# Nanobody changes against a rhodanese-related sulfurtransferase

A phenylalanine on the first helix of the target, a rhodanese-related sulfurtransferase from [Clostridium] aminophilum, sits between a hydrophobic helix face and a neighbouring loop. All structures and outcomes here were computed, and none was checked by experiment.

Target sequence: MNKEIFDQYLKLIKSGNPALLLDVRSSEEYGEYHLNGSVNIPLNQLKMKMPRDYPDMRLPIFVYCQSGYRAKEGAAILKEQGYWNVNSLGGLA

Starting nanobody: QVQLVESGGGLVQVGGSLRLSCVVSGSVSDILEMGWYRQAPGKRREMVADIYFNDTTYYAGSVKGRFTISRDNAKKTSYLQMNNVKPEDTGVYYCRLIGGGRYWGQGTQVTVSS

Residues are numbered sequentially along each chain, not by an antibody scheme. Each variant was compared with the baseline, the best design up to that point.

## F53L

F53L, in CDR2, was predicted to destabilize the complex. The binder's Phe53 had lain across target Lys3, Phe6, Asp7 and Leu10, and the variant could not be docked reliably. Leucine may be too small to span that surface.

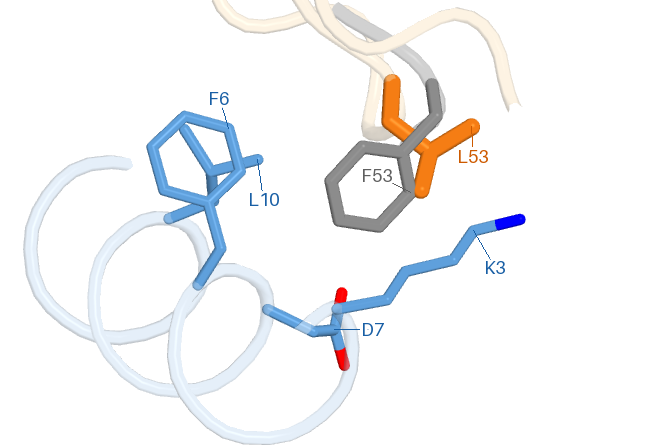
F53L beside target Lys3, Phe6, Asp7 and Leu10, with the old side chain gray, the new one orange and the target blue. Throughout, dashed lines are the polar contacts of just the one model drawn; the text counts only contacts that most of the models share.

## Y52F

Y52F, also in CDR2, stabilized the predicted complex and entered the baseline. Tyr52 had contacted target Phe6 and Leu10 and hydrogen-bonded to the Asn36 backbone. Phenylalanine kept the hydrophobic contacts, while the binder's Glu33 now bonded to that backbone, which may have made the hydroxyl dispensable.

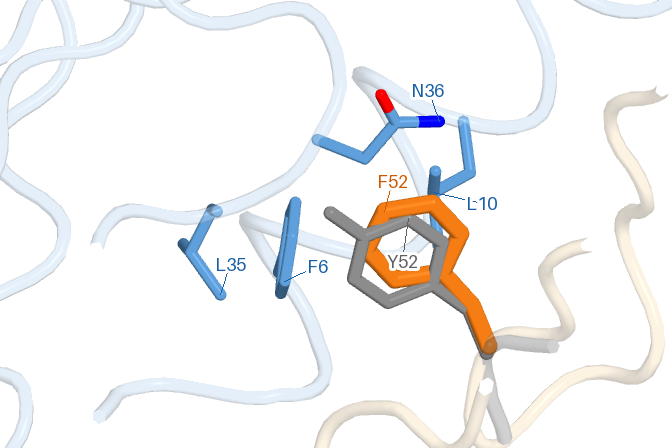
Y52F with target Phe6, Leu10, Leu35 and Asn36.

## Y58F

Prediction indicated that Y58F, in CDR2, stabilized the complex, so it was kept. Tyr58 had only grazed target Ile13 and Asn36, whereas phenylalanine settled against Leu10 and Ile13. The binder's Thr56 and Thr57 also reached target Lys14. Losing the hydroxyl probably suited the ring to this nonpolar patch.

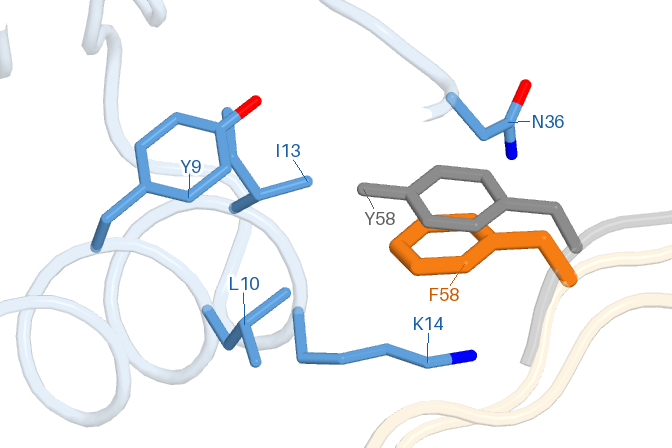
Y58F with target Tyr9, Leu10, Ile13, Lys14 and Asn36.

## F52L and F53Y

Together, F52L and F53Y were predicted to destabilize the complex severely. Both original rings had covered target Phe6 and Leu10, and no dependable arrangement emerged for the variant. Either the smaller leucine or the added hydroxyl could have been responsible.

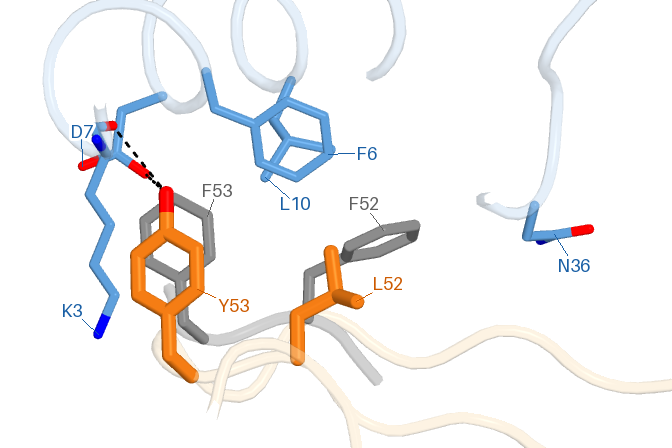
F52L and F53Y with target Lys3, Phe6, Asp7, Leu10 and Asn36.

## D30I

D30I, in CDR1, brought a large predicted destabilization. Asp30 had formed a salt bridge with target Lys3, but isoleucine only brushed Leu92. The binder's Ile31 also lost its backbone hydrogen bond to Lys3. New contacts from binder Leu32 and Gly100 to target Leu92 apparently could not replace these polar links.

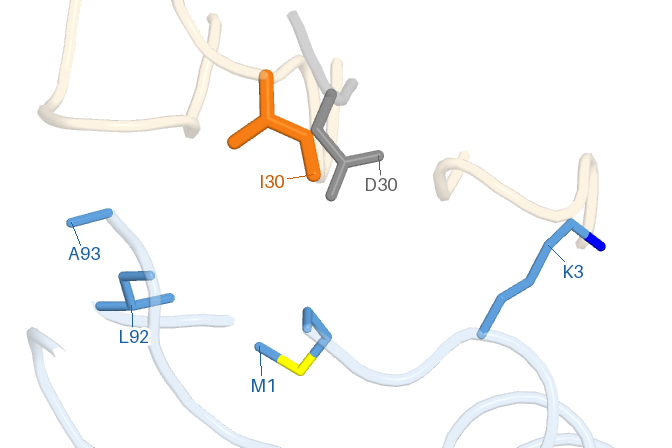
D30I with target Met1, Lys3, Leu92 and Ala93.

## F53D

The modelled complex was strongly destabilized by F53D. Aspartate gained a salt bridge to target Lys3, but gave up the ring's cover of Phe6 and Leu10 and sat near the like-charged Asp7. The binder's Asn54 lost its hydrogen bond to Asp7. Lost packing and repulsion probably outweighed the new ion pair.

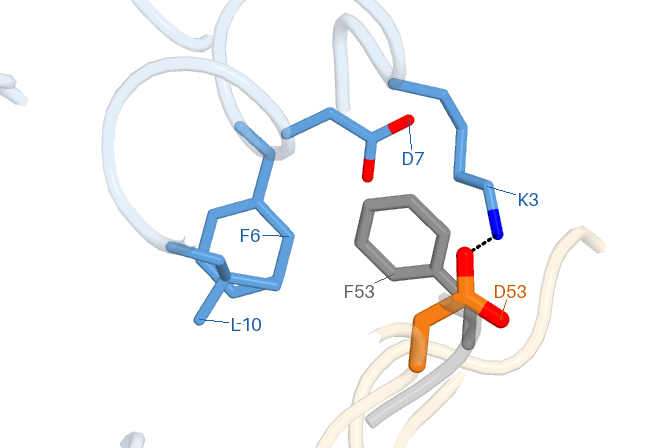
F53D with target Lys3, Phe6, Asp7 and Leu10.

## F52L and R96D

Pairing F52L with R96D, in CDR3, was predicted to destabilize the complex greatly. Phe52 had rested on target Phe6 and Leu10, while Arg96 lightly touched His34. The variant's placement was uncertain, and the loss of the ring could not be separated from the charge reversal.

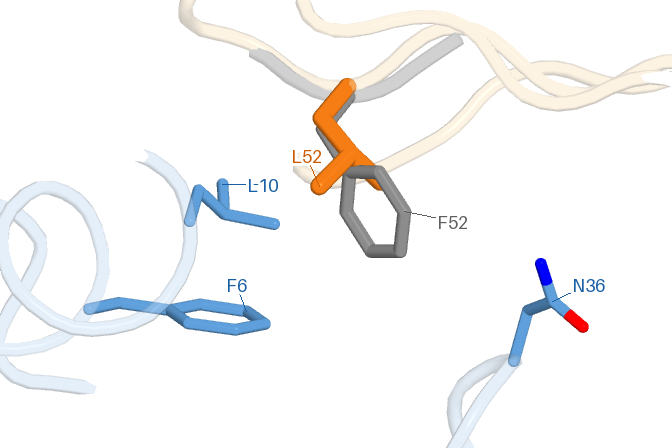
F52L with target Phe6, Leu10 and Asn36, the variant laid onto the earlier design's pose.

## N54K and G100I

A large predicted destabilization followed N54K in CDR2 with G100I in CDR3. Asn54 had hydrogen-bonded to target Asp7 and contacted Leu10, and Gly100 had skimmed Leu92. Although lysine might seem a natural partner for Asp7, no reliable binding mode was found. Either larger side chain might have fitted poorly.

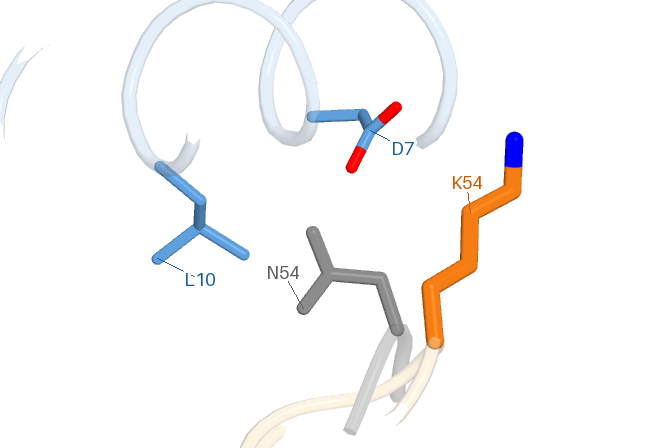
N54K with target Asp7 and Leu10.

## L32R

L32R, in CDR1, sharply destabilized the complex in the prediction. Leu32 had nestled against target Met1 and Lys3, and the variant had no trustworthy placement. Arginine plausibly brought unwelcome positive charge near Lys3.

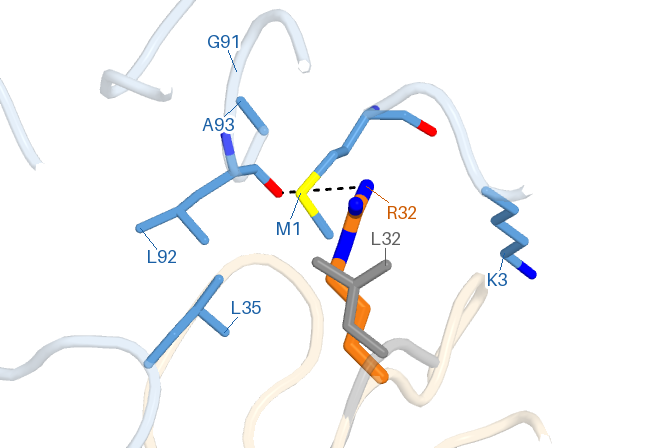
L32R with target Met1, Lys3, Leu35, Gly91, Leu92 and Ala93.

## T56I and G101R

T56I in CDR2 and G101R in CDR3 were jointly predicted to stabilize the complex, and both were carried forward. Isoleucine kept threonine's contacts with target Leu10 and Lys14 and added Lys11, perhaps using the lysines' hydrocarbon stems. Gly101 had grazed target Tyr33 and Leu92, and arginine grazed only Tyr33. The contacts point toward Ile56, but neither change was tested alone.

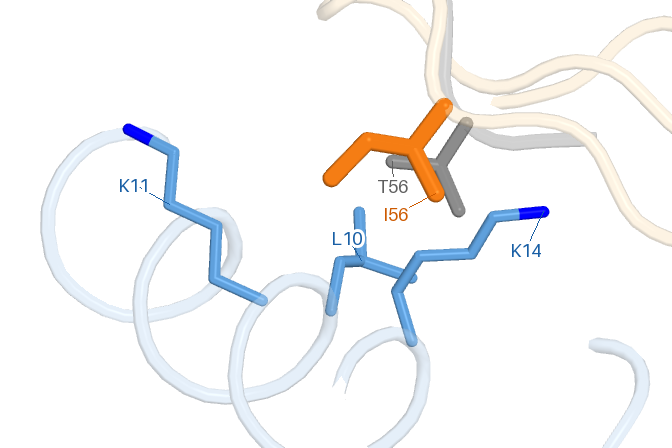
T56I with target Leu10, Lys11 and Lys14.

## F52N

F52N was predicted to leave the complex far less stable. The ring had covered target Phe6 and Leu10, and without it the binder could not be positioned reliably. A small polar amide is probably a poor match for that surface.

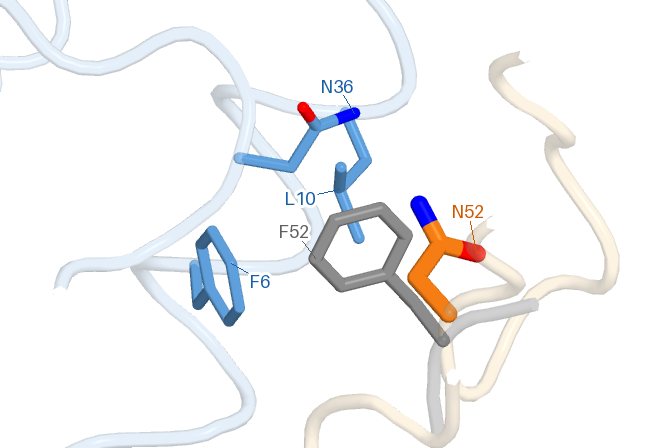
F52N with target Phe6, Leu10 and Asn36.

## R96N and I98Q

The CDR3 pair R96N and I98Q heavily destabilized the computed complex. Arg96 had by now been hydrogen-bonding to the backbone of target His34, while asparagine made no lasting contact. Ile98 had lain against target Tyr33 and Leu35, but glutamine turned to Leu92 and bonded to its backbone. The binder's Glu33 also lost its bond to target Asn36. Together, the changes seem to have loosened the hold on this loop.

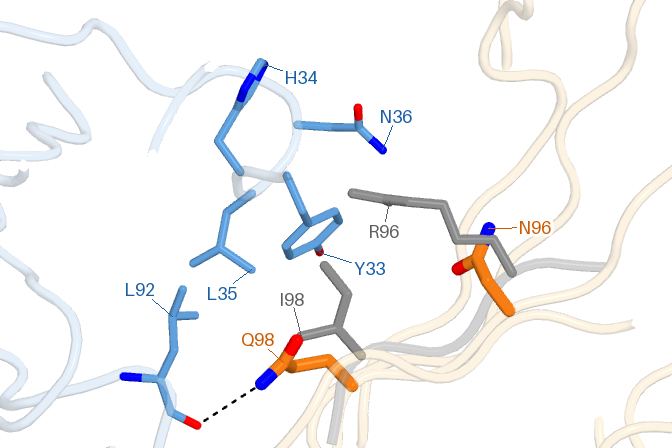
R96N and I98Q with target Tyr33, His34, Leu35, Asn36 and Leu92.

## F53L and R101G

Combining F53L with R101G was predicted to destabilize the complex substantially. Leu53 retained target Lys3 and Phe6 but no longer reached Asp7 or Leu10. Position 101 grazed target Tyr33 either way. The reduced coverage fits the earlier F53L result, though removing the arginine may have contributed.

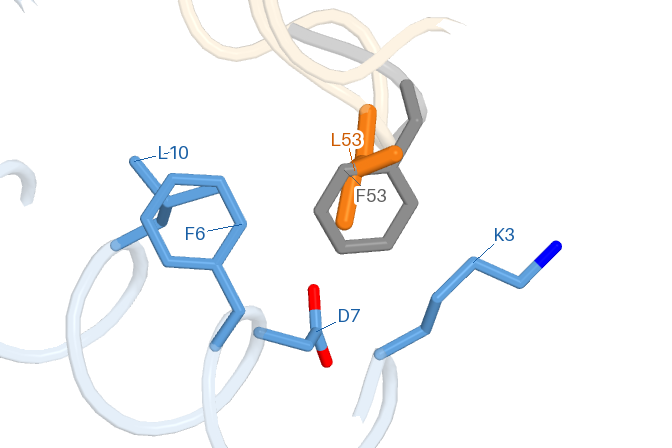
F53L with target Lys3, Phe6, Asp7 and Leu10.

## F52W

F52W left predicted stability essentially unchanged and was not adopted. Tryptophan kept target Phe6 and Leu10 and added Leu35. However, binder Glu33 and Arg96 lost their hydrogen bonds to the target loop's backbone, and Ile98 left Leu35. The gains and losses may have cancelled.

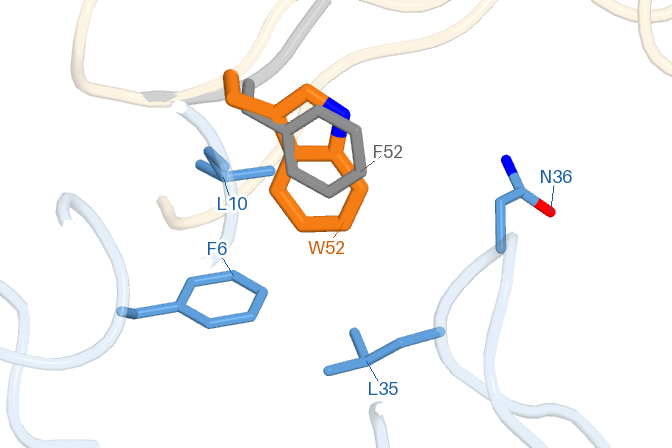
F52W with target Phe6, Leu10, Leu35 and Asn36.

## F52E

With F52E, the complex was predicted to be destabilized. Glutamate still touched target Leu10 but lost Phe6, consistent with a preference for a ring here. The contacts do not explain why it cost less than asparagine.

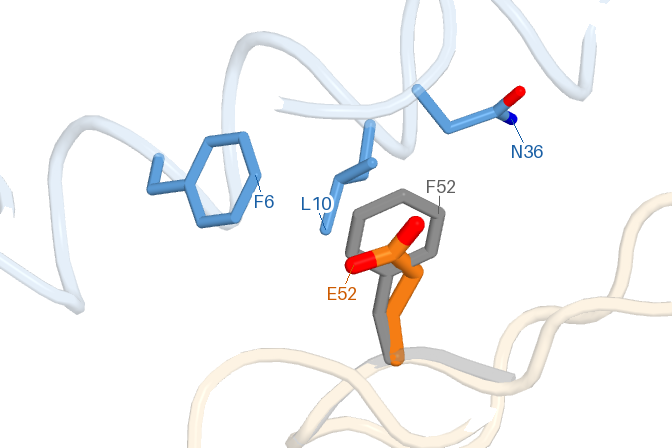
F52E with target Phe6, Leu10 and Asn36.

## G100Y

G100Y lowered the predicted stability of the complex. Gly100 had lightly touched target Tyr33, Gln66, Leu92 and Ala93. Tyrosine leaned on Ala93, but the salt bridge from binder Asp30 to target Lys3 disappeared, suggesting that the added bulk shifted the binder.

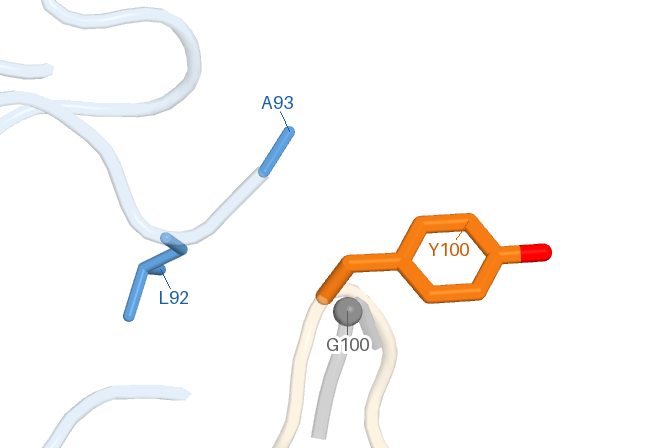
G100Y with target Leu92 and Ala93.

## F58Y

Restoring tyrosine through F58Y was predicted to destabilize the complex. Phe58 had contacted target Ile13 and Lys14, and tyrosine kept only Ile13. As with Y58F, the ring without a hydroxyl appeared to fit better.

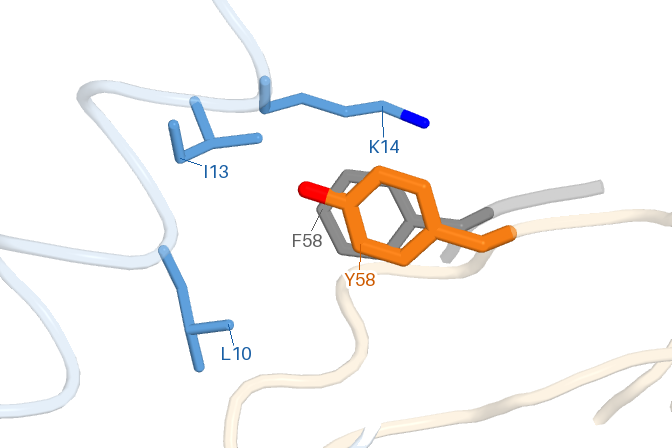
F58Y with target Leu10, Ile13 and Lys14.

## The resulting design

The best design carried Y52F, T56I, Y58F and G101R. Its complex was predicted to be far more stable than the starting one, with a confidently modelled interface.

Final sequence: QVQLVESGGGLVQVGGSLRLSCVVSGSVSDILEMGWYRQAPGKRREMVADIFFNDITFYAGSVKGRFTISRDNAKKTSYLQMNNVKPEDTGVYYCRLIGGRRYWGQGTQVTVSS

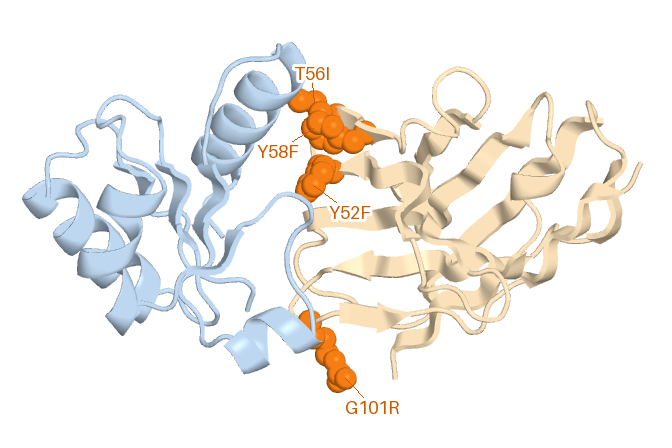
The whole final complex, with the target pale blue, the binder pale orange and side chains that differ from the start as orange spheres.

## What this target wants

The predictions favor nonpolar cover of the target's first helix, from Phe6 and Leu10 to Ile13 and Lys14. Phenylalanine suited binder positions 52, 53 and 58, and tryptophan was tolerated at 52. Isoleucine at 56 looked useful, although its benefit was not separated from that of Arg101.

Around this core, the models favor binder Asp30 and Leu32 beside target Lys3. They also retain binder Asn54 at target Asp7, and binder Glu33, Asp50, Arg96, Ile98 and Arg102 along the target stretch from Glu32 to Asn36, though none of these was varied alone.

The predictions argue against smaller or charged replacements for the rings at 52 and 53, hydroxyls at 52 and 58, arginine at 32 and bulk at 100. New contacts near target Leu92 and Ala93 did not make up for lost ones at Lys3 or the Tyr33 loop.